The target was a RusA family crossover junction endodeoxyribonuclease from the Burkholderia cepacia complex.

Target sequence: VTTYTPEKTERYENLVKLAARAAMRSTEPYAGPIRLIVHIGVPIPTSWSQRRQREAAAGAIGATKKPDADNVVKALKDGMNGVVYVDDGQVVDLWVSKRYARTPGVRIEAIELNLKSA

Starting binder sequence: DRSITIGIDEESLIKLAREIIKKYPKYASKIARRLISQVKAAIDHGVGSSNVDKLFREIRKYLNMQ

A model of the two together, with the target as the first chain:
Amino acid sequence: VTTYTPEKTERYENLVKLAARAAMRSTEPYAGPIRLIVHIGVPIPTSWSQRRQREAAAGAIGATKKPDADNVVKALKDGMNGVVYVDDGQVVDLWVSKRYARTPGVRIEAIELNLKSA
Amino acid sequence: DRSITIGIDEESLIKLAREIIKKYPKYASKIARRLISQVKAAIDHGVGSSNVDKLFREIRKYLNMQ
């Protein structure tokens, strides 16, 4: 079931926070403007033909089913808040893709831009 | 520009679990149970592995090596 619930979202956010803390190690949260680049890889259904699975892996089939990319991004931003950056308002660029992938998961790059803050 | 990369996938989560258990061996089974619970929640957001049982077996194997 991919239906949103508060308990499942909170657990995912805690996982994101744990992974973010590990990635930051001893680095203080970034204080400047942030670019987030998010790659969401969803599993290719094993029930599809081999040809269709190859097409999915090549990016030829749109990953249009749940999860919704915006919901994933919201959970990622909430989990990184206070860890990667001080406040998620620092995120000024957001790039997101959702694709079928043979190795499913989420990969996030957070870049502190060389820009002045307001 | 400073940057970091965060991975939320089966291999990255296994590596994370191993690092935490190594750093905090006294609390290893509590940490592993929480990580297993959090991975289950991640499956509902479409980010887990297609082999959740494999991930749990790897974590348990690591705990038993303590």
């Amino acid at each position: 079931v991919t239906t949103y619930t508060p308990e499942k979202t909170e657990r995912y956010e805690n996982l994101v926070k744990l992974a973010a803390r590990a990635a930051m190690r001893s680095t203080e949260p970034y204080a400047g403007p942030i670019r987030l680049i998010v790659h969401i890889g969803v599993p290719i259904p094993t029930s599809w033909s081999q040809r269709r699975q190859r097409e999915a892996a090549a990016g030829a089939i749109g990953a249009t089913k749940k999860p919704d990319a915006d919901n994933v991004v919201k959970a990622l931003k909430d989990g990184m808040n206070g860890v990667v950056y001080v406040d998620d308002g620092q995120v000024v660029d957001l790039w997101v893709s959702k694709r079928y992938a043979r190795t499913p998961g989420v990969r996030i790059e957070a870049i502190e831009l060389n820009l002045k803050s307001a | 520009d400073r940057s970091i990369t965060i991975g939320i996938d089966e291999e990255s989560l296994i590596k994370l679990a191993r690092e935490i258990i190594k750093k905090y061996p006294k609390y290893a089974s509590k940490i592993a149970r929480r990580l297993i619970s959090q991975v289950k929640a991640a499956i509902d957001h479409g980010v887990g592995s297609s082999n959740v049982d494999k991930l749990f077996r790897e974590i348990r194997k690591y705990l038993n090596m303590q």

All structures and binding outcomes described here were predicted by computation, and none was measured.

## Mutant 1: H45N

H45, in the binder's second helix, rested against target Y12. Replacing it with asparagine was predicted to be neutral, so the starting design remained the running best. N45 only grazed target K8, T9, Y12 and P67, and binder Q38 lost contact with target N14. The histidine's packing apparently contributed little.

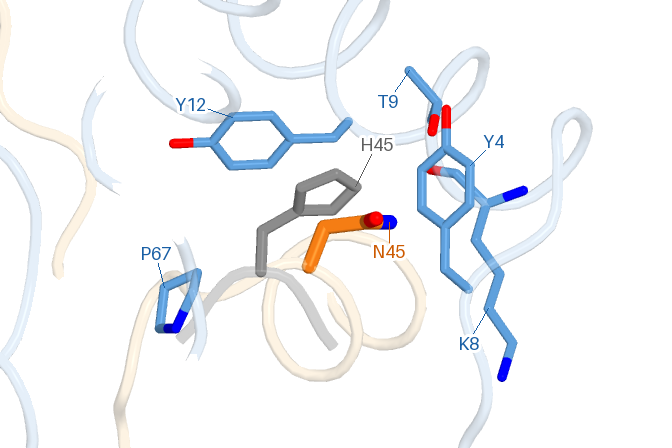
H45N near target Y4, K8, T9, Y12 and P67, with the old side chain in gray, the new one in orange and target residues in blue. Only one of the repeated predictions is pictured each time, with dashes for its possible hydrogen bonds; a bond that most other predictions lack is treated as absent in the text.

## Mutant 2: G46K

G46, in the loop after the second helix, lay just within reach of target V42, P43 and P67. Lysine here was predicted to be neutral and was not kept. K46 leaned on target P67, but a flexible side chain may gain little from such a contact.

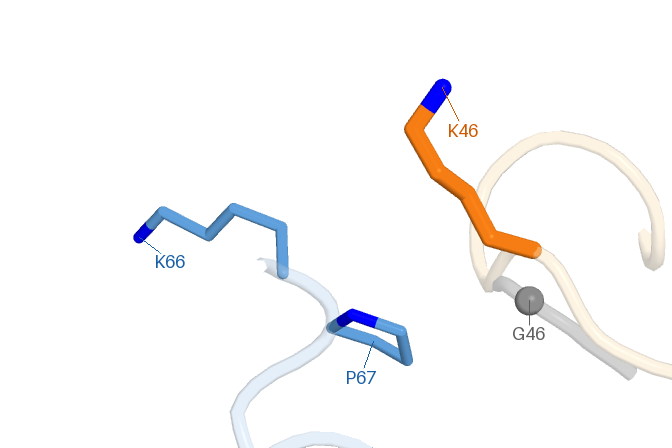
G46K beside target K66 and P67.

## Mutant 3: I6E

I6, on the binder's strand, nestled among target A19, A20, M80 and I108 and shared a backbone hydrogen bond with I108. Glutamate was predicted to be strongly deleterious and was rejected. The mutant could not be placed reliably on the target, so its contacts were unknown. Burying a charge among those nonpolar residues would probably be very costly.

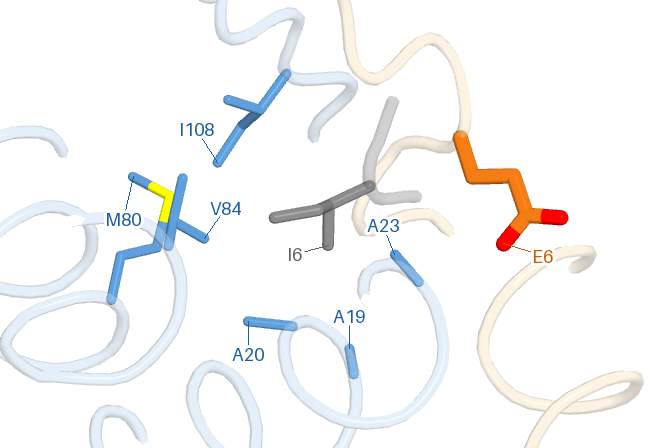
I6E with target A19, A20, A23, M80, V84 and I108.

## Mutant 4: V47S

The binder's loop residue V47 touched target Y12 and V106. The prediction for serine was neutral, and valine stayed. The small, polar S47 made no consistent contact with the target, suggesting that this design did not depend on the valine's packing.

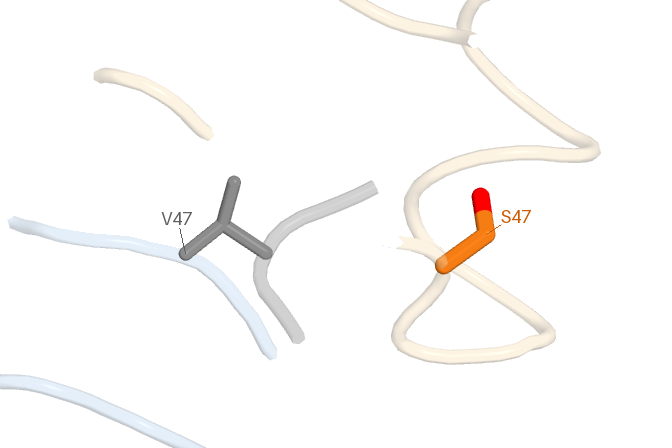
V47S, with the old binder superimposed on the new pose.

## Mutant 5: L35A/D44Y

In the second helix, L35 skimmed target L15 and L18, while D44 packed against target K8 and formed a salt bridge with it. Together the substitutions were predicted to be neutral, and neither was retained. A35 had no stable target contact, Y44 met target P43, and binder H45 and V47 lost their packing. The new aromatic contact may have offset those losses.

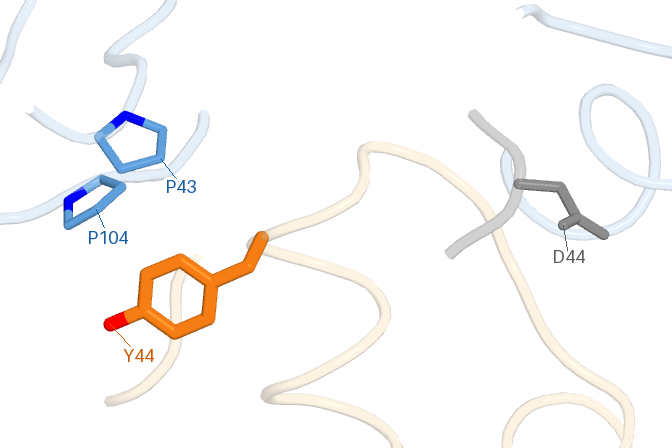
D44Y near target P43 and P104, with the old binder overlaid on the new pose.

## Mutant 6: I8L/H45M

I8, just past the binder's strand, touched target V16 and made a backbone hydrogen bond with target V106; H45 lay against target Y12. This pair was predicted to be strongly beneficial and became the running best.

L8 kept the hydrogen bond and packed against V106 instead of V16, while M45 stayed on Y12. Leucine branches farther from the backbone than isoleucine and may have fitted better, and flexible, nonpolar methionine suits an aromatic neighbor. Because they changed together, neither could be credited alone.

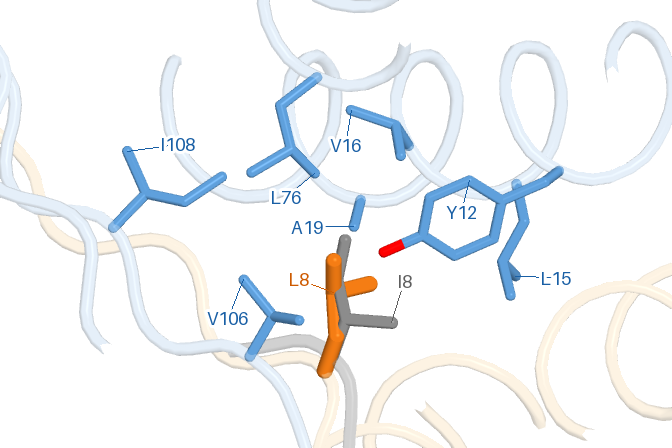
I8L among target Y12, L15, V16, A19, L76, V106 and I108.

## Mutant 7: S3Y/M45W

On the strand, S3 touched target I111 and hydrogen-bonded through its backbone to target Y30, while the helical M45 contacted target Y12. The double mutant was predicted to be deleterious and was set aside.

Y3 preserved the serine's contacts. W45 spread across target Y4, K8, T9, Y12, N71, V72 and A75, but binder A41 came away from Y12. The bulky indole may have disturbed the seating of the helix, although a cost from Y3 could not be excluded.

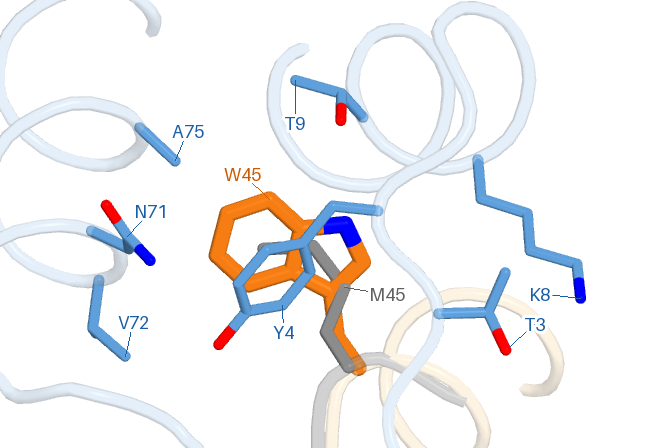
M45W with target T3, Y4, K8, T9, N71, V72 and A75.

## Mutant 8: R2P/E19I

Binder R2 rested on target Y30 and held target E112 through a salt bridge and a backbone hydrogen bond. E19, in the first helix, brushed target A22 and R25. The predicted effect was neutral, leaving the running best unchanged.

P2 retained the Y30 contact and backbone bond, and I19 found no lasting partner. The salt bridge disappeared, as did a hydrogen bond from binder D1 to target N114, so both seemed dispensable.

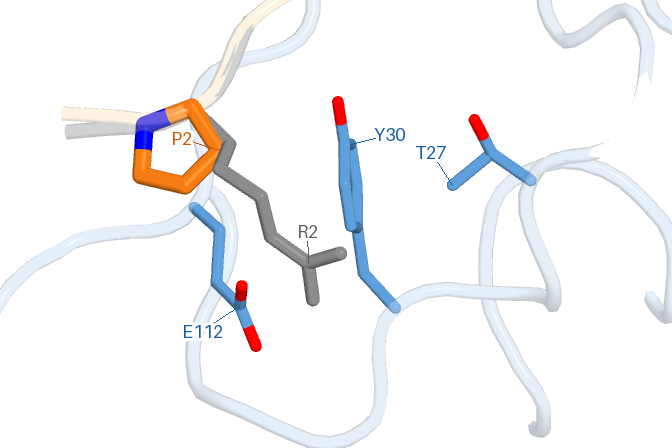
R2P beside target T27, Y30 and E112.

## Mutant 9: R2H/I4F

R2 engaged target Y30 and E112, while the strand residue I4 sat among target A23, M24, V84 and A110, sharing a backbone hydrogen bond with A110. These substitutions were predicted to be neutral and were not adopted.

H2 gave up the salt bridge, and F4 added target Y30 to the isoleucine's contacts. Elsewhere, binder L8 gained packing, while binder L16 and I20 left target L18. The site seemed to accept a ring, with gains and losses roughly balancing.

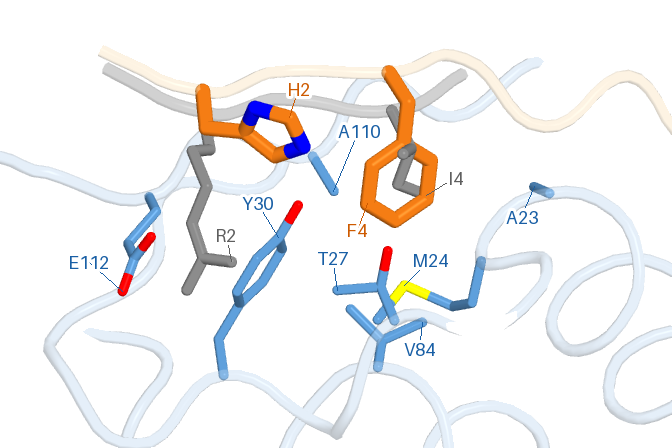
R2H/I4F with target A23, M24, T27, Y30, V84, A110 and E112.

## Mutant 10: I4L/E19M

I4 occupied the nonpolar patch around target M24, and E19 only just reached target A22 and R25. A neutral outcome was predicted, so the running best stood. L4 traded target V84 for Y30 while keeping its backbone bond, and M19 settled against A22. Binder position 4 appeared to tolerate several hydrophobic shapes.

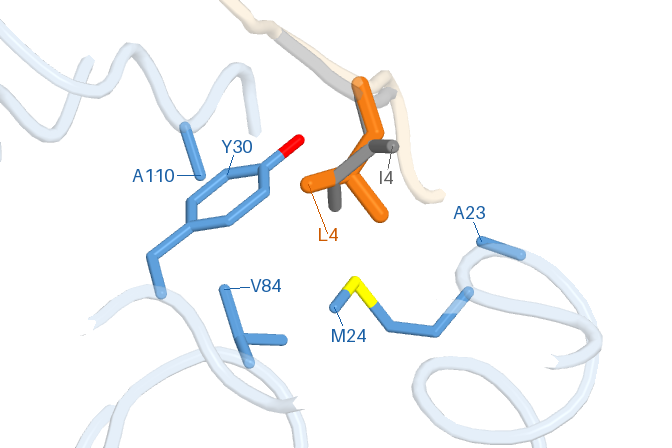
I4L among target A23, M24, Y30, V84 and A110.

## Mutant 11: L8F/G46K

L8 packed against target V106 and shared a backbone hydrogen bond with it; G46 grazed target V42, P43 and P67. The combination was predicted to be strongly deleterious and was discarded.

F8 kept the bond and touched target L15, V16, A19, V106 and I108, and K46 met P67. However, binder A41 lost target Y12, and binder S49 lost target P104. Since G46K alone had been neutral in the starting design, the likelier cause was a phenyl ring too large for its site.

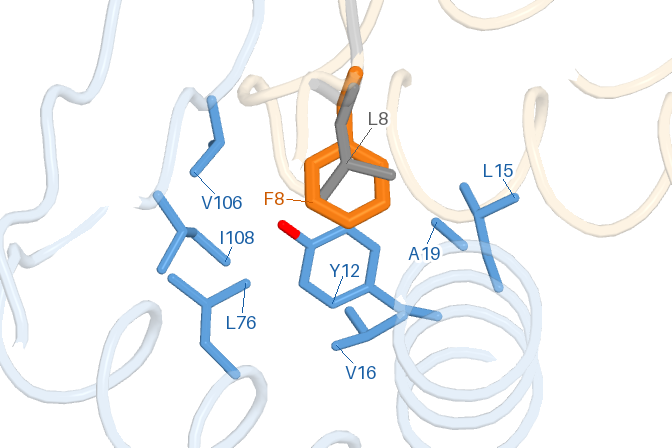
L8F among target Y12, L15, V16, A19, L76, V106 and I108.

## Mutant 12: R2P

Here the only residue changed was R2, the partner of target Y30 and E112. Proline was predicted to be neutral and was not carried forward. P2 packed against both and kept the backbone bond to E112, while binder D1 again lost its bond to target N114. This supported the inference that the salt bridge mattered little.

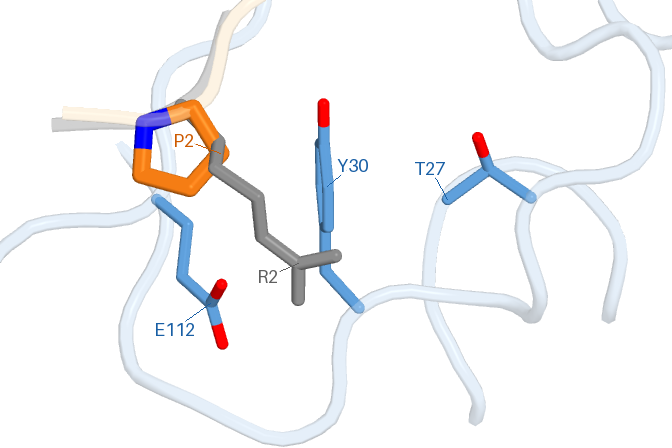
R2P as a single substitution, with target T27, Y30 and E112.

## Mutant 13: I20T/D44Q

I20, in the first helix, leaned on target L18, and D44 formed a salt bridge with target K8. Predicted to be beneficial, this mutant became the running best, with L8 and M45 still in place.

T20 scarcely reached L18, Q44 packed against K8 without the charge pairing, and binder A41 lost contact with target Y12. These contacts did not explain the gain, and neither substitution was tested alone.

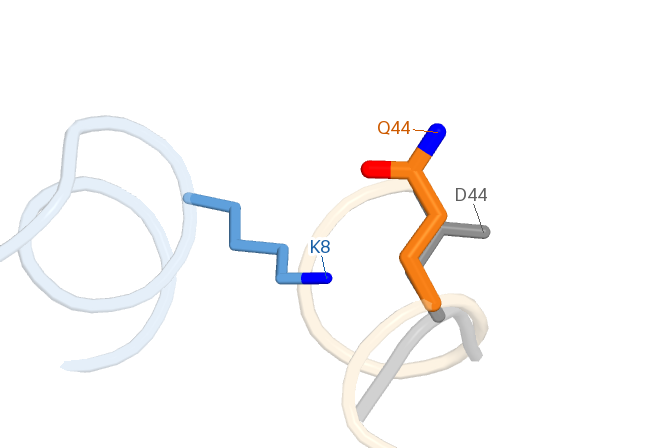
D44Q beside target K8.

## Mutant 14: L13Y

L13, in the first helix, lay against target L15. Tyrosine was predicted to be neutral, so leucine remained. Y13 kept the same partner, suggesting that either side chain could cover it. Binder L8 and A41 gained contacts with target V16 and Y12, respectively, and binder V47 formed a backbone hydrogen bond with target G105, all without evident benefit.

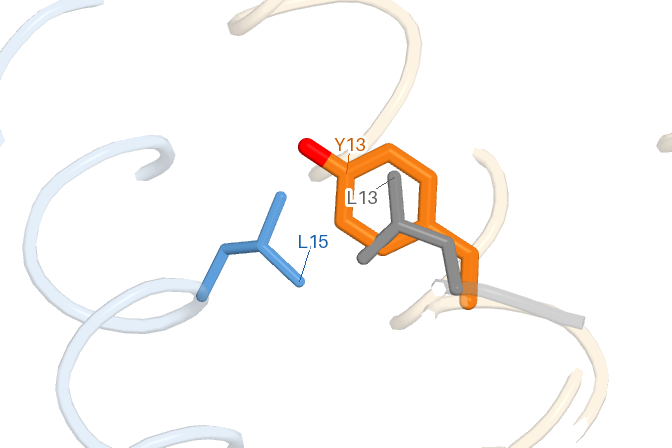
L13Y beside target L15.

## Mutant 15: G48L

The loop residue G48 made only glancing contact with target P43 and P104. Leucine was predicted to be beneficial and joined the running best.

L48 itself still only grazed those residues, but binder A41 regained target Y12 and binder V47 formed the backbone bond with target G105. Replacing a flexible glycine may have steadied the loop. Both contacts had also appeared with the neutral L13Y, so they alone did not account for the result.

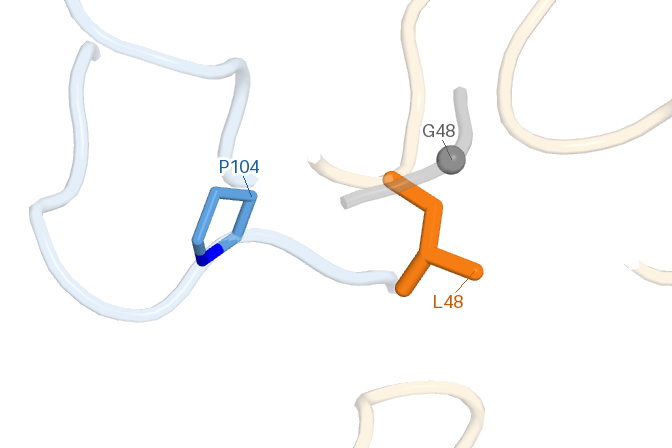
G48L near target P104.

## Mutant 16: D9G

D9, in the loop following the strand, skirted target P104, G105 and V106. Removing its side chain was predicted to be neutral, and the aspartate was kept. G9 stayed just as peripheral, though binder L8 picked up target V16. The carboxylate probably did little at the interface.

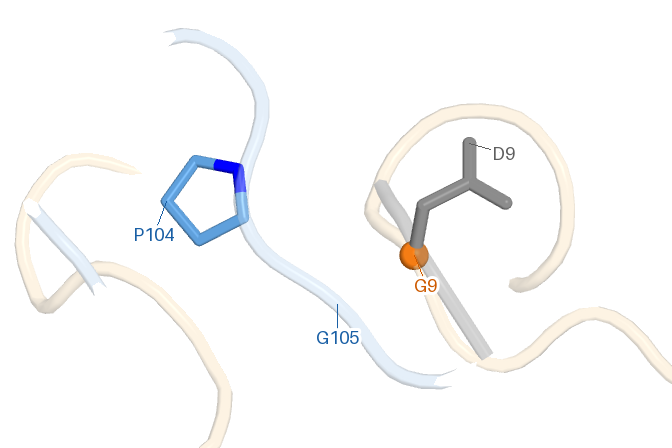
D9G near target P104 and G105.

## Mutant 17: T20V/Y24N

T20 lightly touched target L18, and the binder's loop residue Y24 had no regular target partner. For this pair the prediction was neutral, and the running best held. V20 restored packing against L18, N24 remained unengaged, and binder S3 lost its hydrogen bond to target Y30. Nonpolar packing from position 20 therefore seemed to offer little.

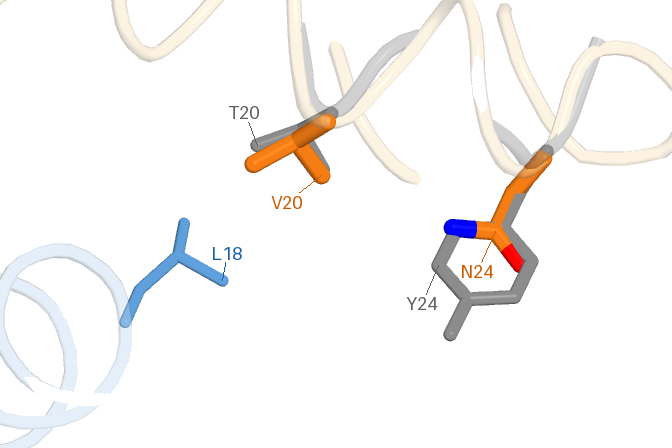
T20V/Y24N with target L18.

## Mutant 18: R2H/S37Q

R2 contacted target Y30 and E112, while S37, in the second helix, hydrogen-bonded to target R11. The mutant was predicted to be neutral and was not taken up. H2 kept the Y30 packing and backbone bond, and exchanged the E112 salt bridge for a hydrogen bond. Q37 merely brushed R11. Neither original polar interaction appeared essential.

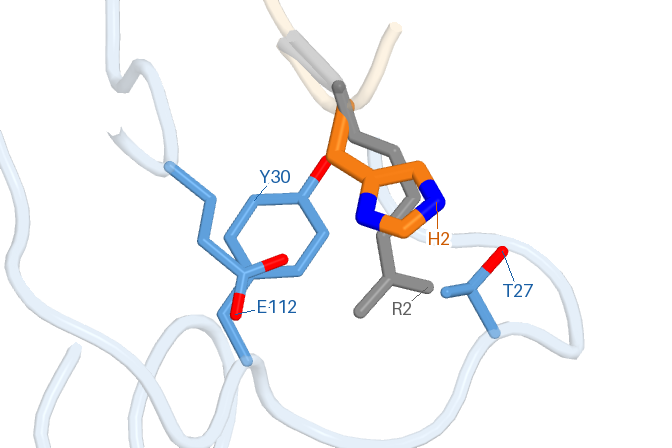
R2H beside target T27, Y30 and E112.

## The overall best design

Mutant 15, carrying I8L/I20T/D44Q/H45M/G48L, was the best overall. Relative to the start, these substitutions together were predicted to be strongly beneficial, and the interface was modelled with confidence.

Final binder sequence: DRSITIGLDEESLIKLARETIKKYPKYASKIARRLISQVKAAIQMGVLSSNVDKLFREIRKYLNMQ

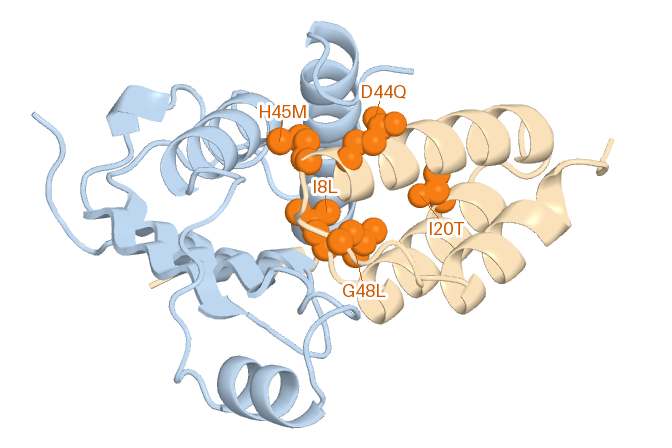
The final complex, with the target in pale blue, the binder in pale orange and the side chains that differ from the start as orange spheres.

## What the predictions favored

The predictions favored a binder whose positions 2, 4, 6 and 8 made backbone hydrogen bonds with target E112, A110, I108 and V106. Position 6 suited a hydrophobic residue such as isoleucine, position 4 accepted isoleucine, leucine or phenylalanine, and position 2 needed no charge. Binder L13 and L16 extended the nonpolar interface across target L15, L18 and A19.

Medium-sized nonpolar side chains fared best at positions 8 and 45, as a pair: leucine against target V106 and methionine against target Y12. Threonine at 20 together with glutamine at 44 was also favored, as was leucine over glycine at 48. Salt bridges to target K8 and E112 appeared optional.

The predictions argued against a buried negative charge at position 6, against phenylalanine as the likely offender at 8, and against combining tyrosine at 3 with tryptophan at 45. The large rings at 8 and 45 touched more of the target, yet the designs carrying them were predicted to bind less well.